# Substitutions in a helical minibinder against an Arm DNA-binding domain protein

The target is an Arm DNA-binding domain-containing protein from Mucilaginibacter, and the sequence used here may cover only one of its domains. The site is formed mainly by β-strands and neighbouring loops, with a small contribution from a helix.

Target sequence: MIEKSFGYFFFLKQTKNKCDDVRFIYLKITVNGKSNEISTKRKCEPSKWDARSGRVNGSNVATKELNRFLNVFAMQVYQAKRWLMENKKEVSAQALKEVMTGNYGKPRIIS

Starting sequence of the 64-residue binder: SEIKIILRIISDILMRMLGRAQQALFQLEEEGSEEGKSAIKVIRKIISILRIMLQMVQELEQQQ

This is the structural model for those sequences.
């Protein structure tokens, strides 16, 4: 049986300036080979980032709080996917991003 | 550029593998069987490797 693919992972986004000691944490989502990226609007020092787990190393309160936030953020992807499926909408990386960011179904006006 | 296109293709392949591994892990953890425990350990290692590879590809992609 051929199944539509759905995957996600957190990563640190590199900036063009290269001067920041911290980078923003992004979530990359793919559906059927098409991807989109969503900013968590949270930052992490690259030296503290564990690419293998997709989480922040450390046991202090701030680190535990950030990792808990990332767990909730990932759960929101599944909630958005469930919402689209229950409402018989197409599940795509763009649609997931729009639901998670509160922009689903809004007309796009570019000035 | 051709390099950016190749990196995009590699990223898409890795993301598909990651998604399948994540789905398989979820199903095995829900079953909770004893014979599934060794598969869970292997799949978690595969996911870790895929995340590392994806991080590297993302960095290379952003350099293009």
């Amino acid at each position: 049986m051929i199944e539509k693919s759905f995957g996600y992972f957190f990563f640190l986004k590199q900036t063009k300036n290269k001067c920041d000691d911290v980078r923003f944490i992004y979530l990359k989502i793919t559906v059927n080979g098409k991807s989109n990226e969503i900013s968590t609007k949270r930052k992490c020092e690259p030296s503290k980032w564990d690419a293998r787990s997709g989480r922040v190393n450390g046991s202090n309160v701030a680190t535990k709080e950030l990792n808990r936030f990332l767990n909730v953020f990932a759960m929101q992807v599944y909630q958005a996917k469930r919402w689209l499926m229950e409402n018989k909408k197409e599940v795509s990386a763009q649609a997931l991003k729009e639901v998670m960011t509160g922009n689903y179904g809004k007309p796009r006006i570019i000035s | 550029s051709e390099i950016k296109i190749i990196l995009r293709i590699i990223s898409d392949i890795l993301m598909r593998m990651l998604g399948r591994a994540q789905q398989a892990l979820f199903q095995l953890e829900e079953e909770g069987s004893e014979e599934g425990k060794s598969a869970i350990k292997v799949i978690r290692k595969i996911i870790s490797i895929l995340r590392i590879m994806l991080q590297m590809v993302q960095e290379l992609e952003q350099q293009q």

All structures and effects on binding come from a structure prediction model, so they are presumably reasonable estimates, not measurements. Each design is compared with the parent sequence, meaning the best one found up to that point.

## The target's Arg52 loop and nearby strands

The first design changes binder Ser48 to Gly, Glu59 to Asn and Gln63 to Glu, all in helix 2. Ser48 rests against target Arg52, Glu59 grazes target Gln14, and Gln63 has no lasting partner. Computed binding goes up, and all three substitutions are kept. Gly48 only brushes target Arg52, as Asn59 does target Leu12, but binder Arg51, Ile52 and Gln55 gain packing against target Arg52, Ala51 and Phe11, respectively. Removing the serine side chain may let the helix settle closer, although no substitution is tested alone.

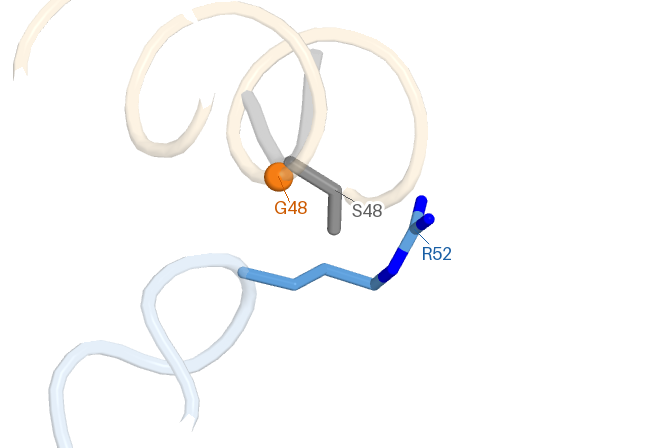
Ser48 to Gly beside target Arg52, with the old side chain in gray, the new residue in orange and the target in blue. In every panel, a dashed line is a polar contact in that particular model; the description keeps to bonds found in a majority of the models.

The next substitution is Gln55 to Met. The glutamine lies against target Phe11 and Ala51 and hydrogen-bonds to target Trp49 and the Leu12 backbone. Computed binding drops sharply, and the binder cannot be placed reliably. Methionine is similar in size but has no amide, so the lost hydrogen bonds are the likely cause.

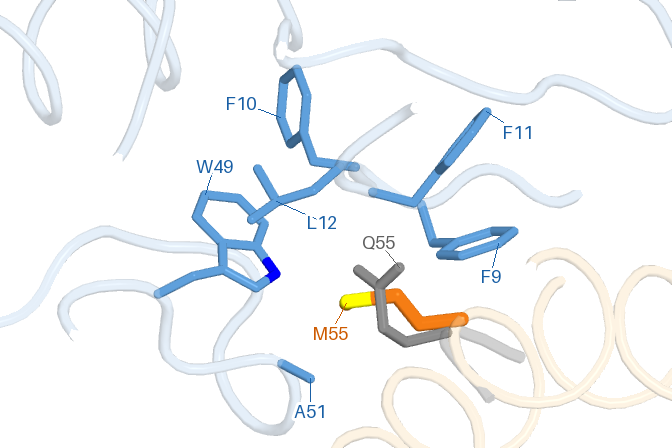
Gln55 to Met, overlaid on the parent pose, with target Phe11, Leu12, Trp49 and Ala51.

Another design combines Met15 to Arg, Leu18 to Phe and Gln22 to Met in helix 1 with Gly48 to Phe. Met15 covers target Gly7, Tyr8, Phe9 and Thr30, and Gln22 hydrogen-bonds to the Tyr8 backbone. Leu18 skims target Tyr8 and Phe9, and Gly48 skims Arg52. The result is a large fall in computed binding, with no dependable pose. A buried charge, added bulk or the missing hydrogen bond could each be responsible.

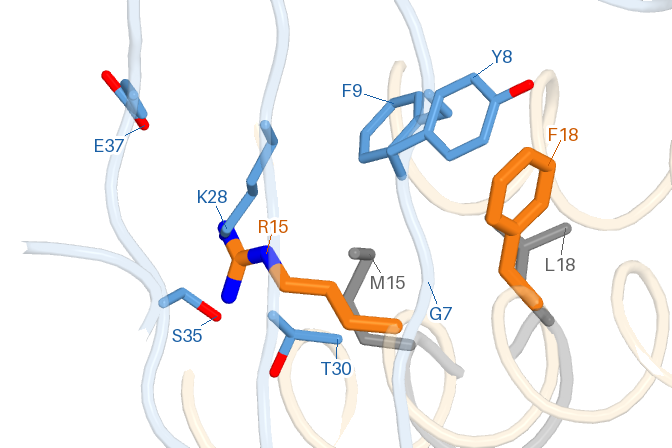
Met15 to Arg and Leu18 to Phe, overlaid on the parent pose, with target Tyr8, Phe9, Lys28 and Thr30.

Arg16 to Tyr is then joined by Gly48 to Ala, Ile52 to Val and Gln62 to Pro. Arg16 and Gly48 lightly touch target Ser5 and Arg52, respectively; Ile52 meets target Ala51 and Arg52, and Gln62 meets Lys13. Computed binding goes down, and the placement is uncertain. Proline may disturb the end of helix 2, and valine may cover the loop less fully.

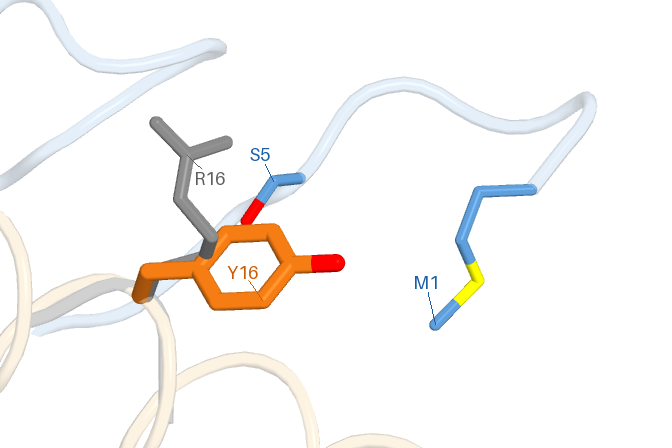
Arg16 to Tyr, overlaid on the parent pose, with target Met1 and Ser5.

Ile49 to Thr alters a helix 2 residue in marginal contact with target Arg52. Computed binding rises greatly, and this design becomes the parent sequence. Thr49 remains marginal, while in helix 1 Arg16 gains contact with target Glu3 and Gly33, and Phe26 with target Tyr78. A small shift of the helices is possible, but the local contacts do not explain the gain.

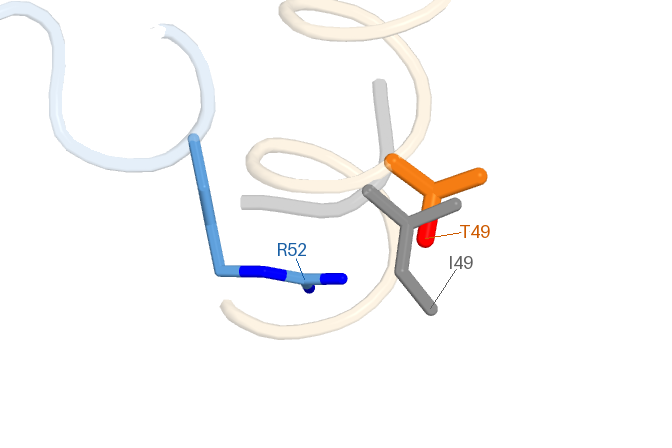
Ile49 to Thr beside target Arg52.

The following design carries Leu18 to Asp, Thr49 to Asn, Arg51 to Trp and Ile52 to Met. Leu18 and Arg51 both contact target Phe9, and Arg51 hydrogen-bonds to the backbone of target Arg52. Ile52 leans on that same loop, which Thr49 just reaches. Computed binding goes far down, leaving no trustworthy pose. Plausible causes include a carboxylate beside an aromatic ring and the removal of the arginine's hydrogen bond.

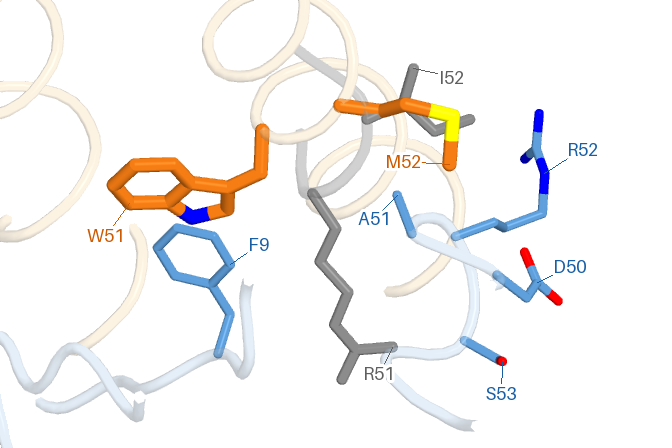
Arg51 to Trp and Ile52 to Met, overlaid on the parent pose, with target Phe9, Ala51 and Arg52.

Lys45 to Glu reverses the charge of a helix 2 residue with no persistent target contact. Computed binding decreases. Glu45 makes a backbone hydrogen bond with target Arg52, and binder Gln58 bonds to target Glu37, but Arg16 and Phe26 lose their recently gained packing. The new bonds on helix 2 apparently do not offset the losses on helix 1.

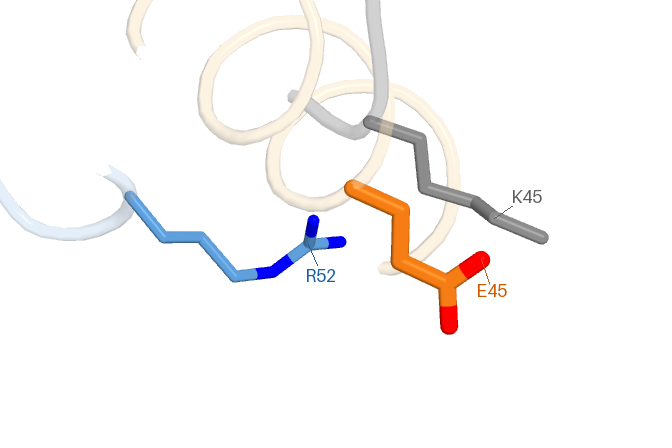
Lys45 to Glu beside target Arg52.

Lys45 to Gln comes next, with Arg51 to Glu and Gln55 to Arg. Lys45 has no regular partner, whereas Arg51 and Gln55 bond to the target backbone at Arg52 and Leu12. Computed binding falls steeply. The binder adopts a different pose, with Glu51 hydrogen-bonded to target Tyr78, Arg55 grazing target Arg82 and Gln45 still free. The two original backbone bonds probably help to set the binder's orientation.

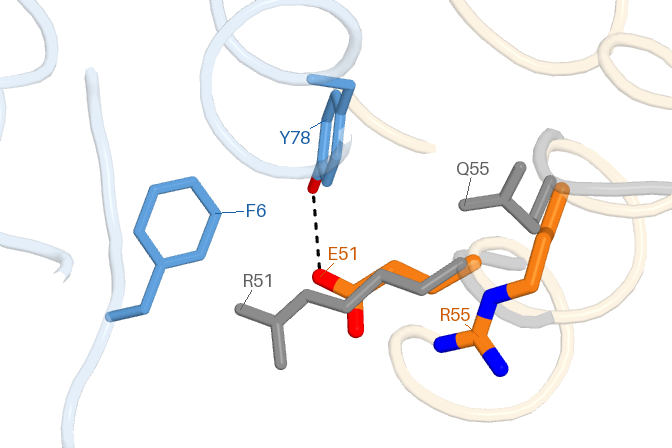
Arg51 to Glu and Gln55 to Arg, with the parent binder overlaid on the new pose, near target Phe6 and Tyr78.

## Target Phe9, Glu3 and Tyr78

Leu54 to Phe enlarges a helix 2 side chain that sits against target Phe9. Computed binding goes down by a wide margin. Phe54 reaches target Phe9, Phe11 and Lys28, but binder Ser11 loses its hydrogen bond to Lys28, and Met15 and Arg16 lose packing with target Thr30 and Glu3, respectively. The ring seems to gain its own contacts by displacing helix 1.

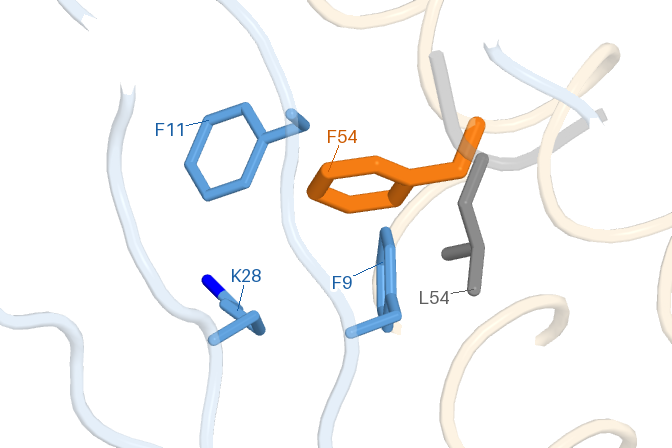
Leu54 to Phe among target Phe9, Phe11 and Lys28.

A further design changes Arg20 to Tyr, Phe26 to Gly and Glu63 to Val. Arg20 brushes target Glu3 and Ser5, Phe26 lies against target Tyr78, and Glu63 has no stable contact. Computed binding is much lower, and the pose is unresolved. Glycine removes the aromatic contact and may loosen helix 1, though its share of the effect is unknown.

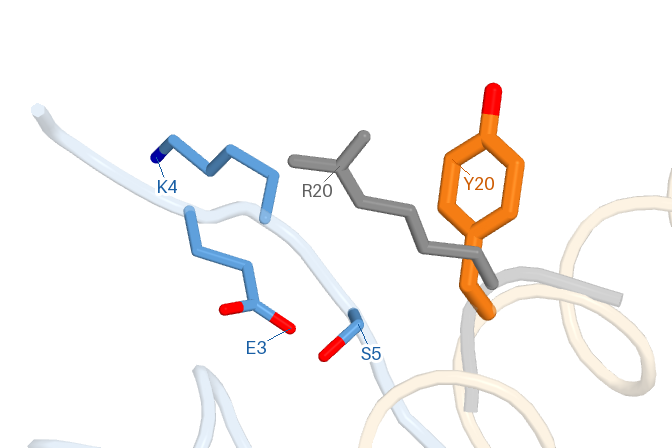
Arg20 to Tyr, overlaid on the parent pose, with target Glu3, Lys4 and Ser5.

Gly19 to Lys is tested with Arg51 to Ser, Ile52 to Met and Leu54 to Asn. Gly19 lightly touches target Ser5, Phe6, Gly7 and Thr30, while the other three together cover target Phe9 and the Arg52 loop. A large drop in computed binding follows, with no reliable placement. Lysine may not fit against the strand, and serine and asparagine probably give up packing on helix 2.

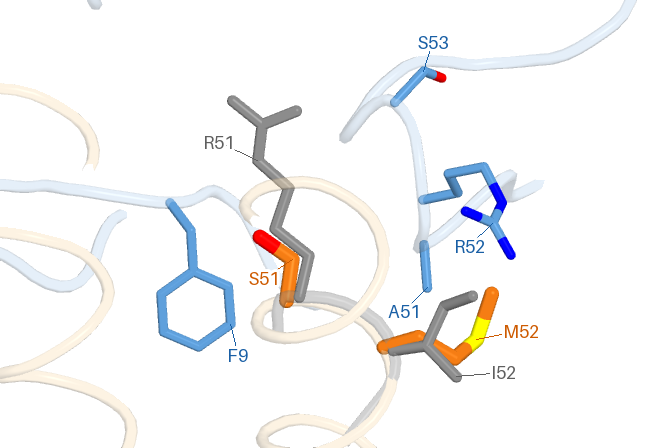
Arg51 to Ser and Ile52 to Met, overlaid on the parent pose, with target Phe9, Ala51 and Arg52.

The next design groups Phe26 to Asn, Arg51 to Asn and Leu54 to Phe. Phe26 contacts target Tyr78, the other two share target Phe9, and Arg51 also holds target Arg52. Computed binding declines heavily, and no clear pose emerges. Phe54 is already costly alone, and Asn51 is probably too short to reach the loop backbone.

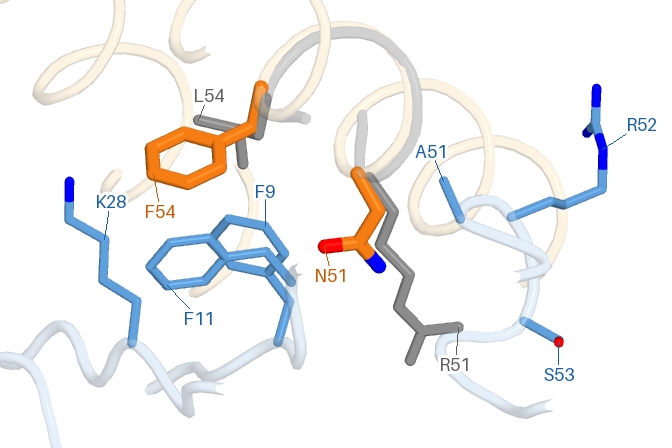
Arg51 to Asn and Leu54 to Phe, overlaid on the parent pose, with target Phe9, Phe11, Lys28 and Arg52.

Arg16 to Tyr returns alongside Lys45 to Met, Leu54 to Ile and Glu63 to Gln. Arg16 forms a salt bridge with target Glu3 and touches Gly33, Leu54 meets target Phe9, and the others lack steady partners. Computed binding goes down strongly, and the binder's position is uncertain. The β-branched isoleucine may fit Phe9 less well than leucine, but this design cannot separate the causes.

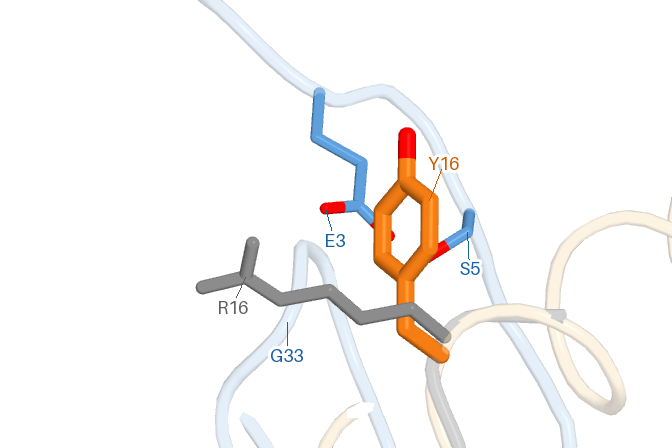
Arg16 to Tyr, overlaid on the parent pose, with target Glu3, Ser5 and Gly33.

## The target segment from Phe11 to Gln14

Near the end of helix 2, Gln62 to Ala replaces a residue that contacts target Lys13 and Gln14 and hydrogen-bonds to the Gln14 backbone. Computed binding goes up, so Ala62 enters the parent sequence. Alanine still touches Gln14, and binder Gln58 takes over the glutamine's contacts, including the backbone bond, while Phe26 loses target Tyr78. With a neighbour supplying that bond, a small, helix-favouring residue may suit this position better.

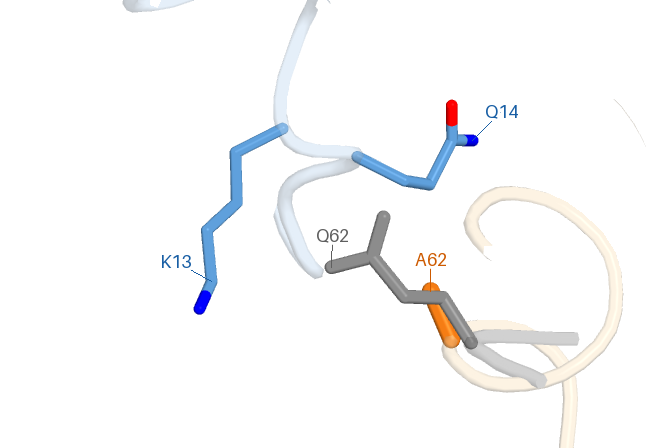
Gln62 to Ala beside target Lys13 and Gln14.

Asp12 to Arg, Leu18 to Ile, Phe26 to Met and Gln58 to Ala are made together. Asp12 and Phe26 have no consistent partner, Leu18 meets target Phe9, and Gln58 spans target Phe11, Lys13 and Gln14. Computed binding increases, and all four are carried forward. Met26 reaches target Tyr78 and Ala58 retains Phe11, while Arg12 grazes target Gly33 and Ile18 grazes Tyr8 and Phe9. Binder Gln22 gains packing with target Tyr8, and Arg51 trades target Phe9 for Ser53. The renewed Tyr78 contact may help, but the gain belongs to the group.

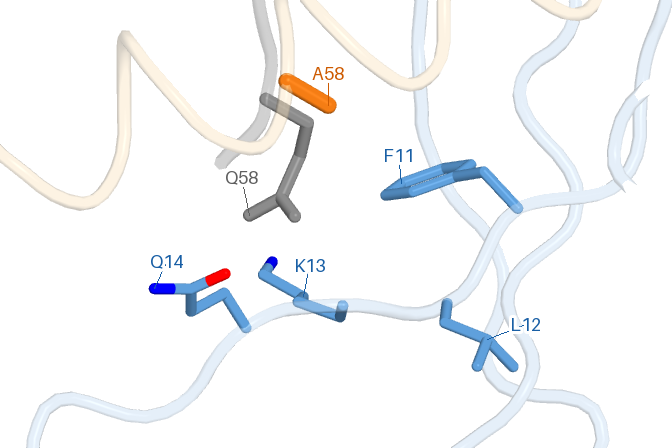
Gln58 to Ala with target Phe11, Leu12, Lys13 and Gln14.

## Polar contacts and the rim of the interface

Arg51 to Met changes the residue that lies along target Arg52 and Ser53 and bonds to the Arg52 backbone. Computed binding falls a long way, and no dependable pose remains. Methionine keeps a long, flexible chain but cannot donate a side-chain hydrogen bond, which suggests that the guanidinium group matters here.

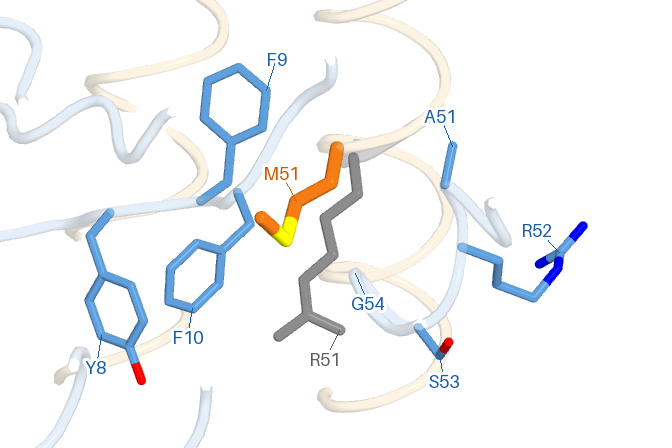
Arg51 to Met, overlaid on the parent pose, with target Phe9, Arg52 and Ser53.

Glu30 to Ala shortens a helix 1 residue with no lasting target contact. Computed binding is essentially unchanged, and the parent sequence stays. Ala30 also lacks a partner, which probably explains the result; a new backbone hydrogen bond between binder Gln64 and target Lys16 brings no evident benefit.

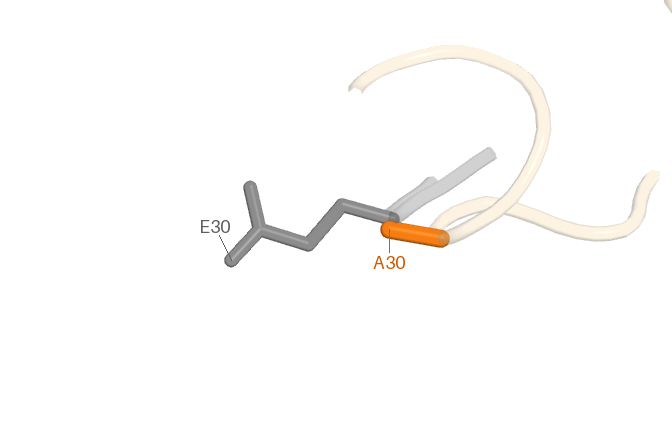
Glu30 to Ala, with no target residue close enough to be drawn.

Arg16 to Tyr is now made alone, replacing the salt-bridge partner of target Glu3. Computed binding holds about level, and Arg16 is retained. Tyr16 hydrogen-bonds to Glu3 and rests against both it and target Ser5, apparently an even exchange. The earlier losses in designs containing Tyr16 may therefore stem from their other substitutions, although the parent sequences differ.

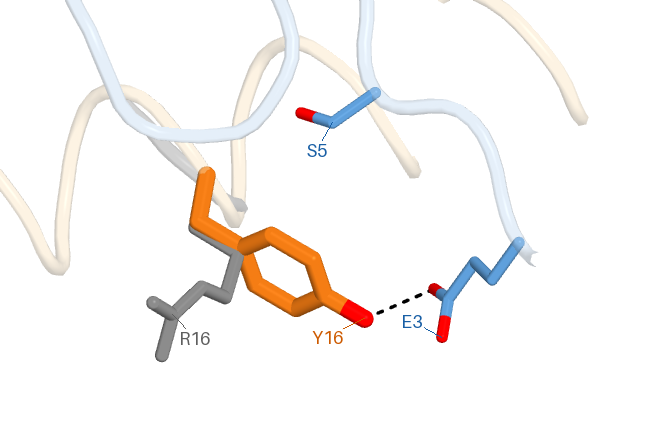
Arg16 to Tyr beside target Glu3 and Ser5.

Another design combines Gln22 to Glu, Gly48 to Ser and Glu63 to Asn. Gln22 lies against target Tyr8 and bonds to its backbone; Gly48 skims target Arg52, and Glu63 skims Gln14 and Lys18. Computed binding goes sharply down, without a reliable pose. Glutamate lacks the amide's hydrogen-bond donor, and serine may crowd the loop, so either could contribute.

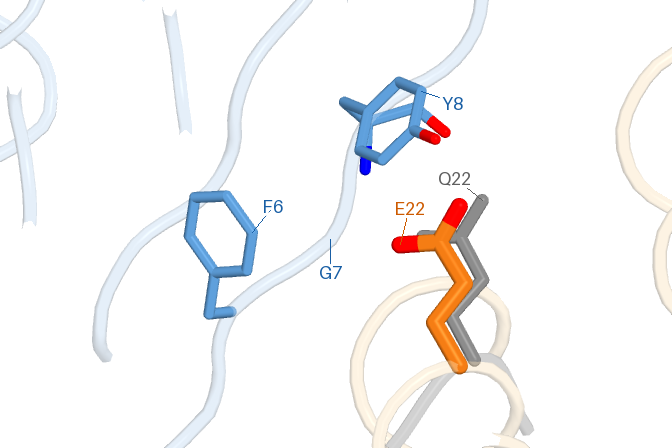
Gln22 to Glu, overlaid on the parent pose, with target Phe6, Gly7 and Tyr8.

## The whole interface

The best design carries Asp12 to Arg, Leu18 to Ile, Phe26 to Met, Ser48 to Gly, Ile49 to Thr, Gln58 to Ala, Glu59 to Asn, Gln62 to Ala and Gln63 to Glu. Its computed binding is far above that of the starting design, and its interface is predicted with confidence.

Final sequence: SEIKIILRIISRILMRMIGRAQQALMQLEEEGSEEGKSAIKVIRKIIGTLRIMLQMVANLEAEQ

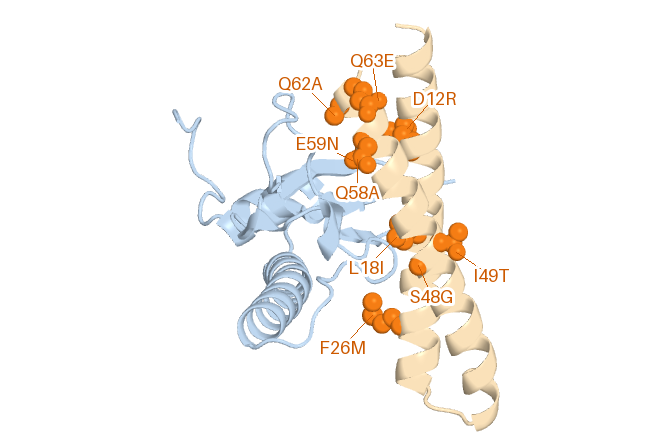
The final complex, with the target in pale blue, the binder in pale orange and side chains that differ from the start as orange spheres.

The predictions favor a binder whose side chains hydrogen-bond to the target backbone: Arg51 to target Arg52, Gln55 to Leu12 and Gln22 to Tyr8. Single substitutions support the arginine at position 51 and the amide at 55, whereas the evidence for Gln22 comes only from combinations. Flexible aliphatic residues, Met15 and Leu54, cover target Phe9, and Ile52 covers target Ala51 and Arg52. Around them, Ser11 bonds to target Lys28, Met26 meets Tyr78, and either arginine or tyrosine at position 16 can engage Glu3.

On helix 2, the predictions also favor threonine at 49, alanine at 62 and, less certainly, small residues at 48 and 58. They argue against nonpolar replacements for the backbone-binding side chains, an aromatic ring at 54 and glutamate at 45. In the last two cases, helix 2 gains contacts while helix 1 loses them, so the modelled target appears to prefer a binder that keeps both helices seated.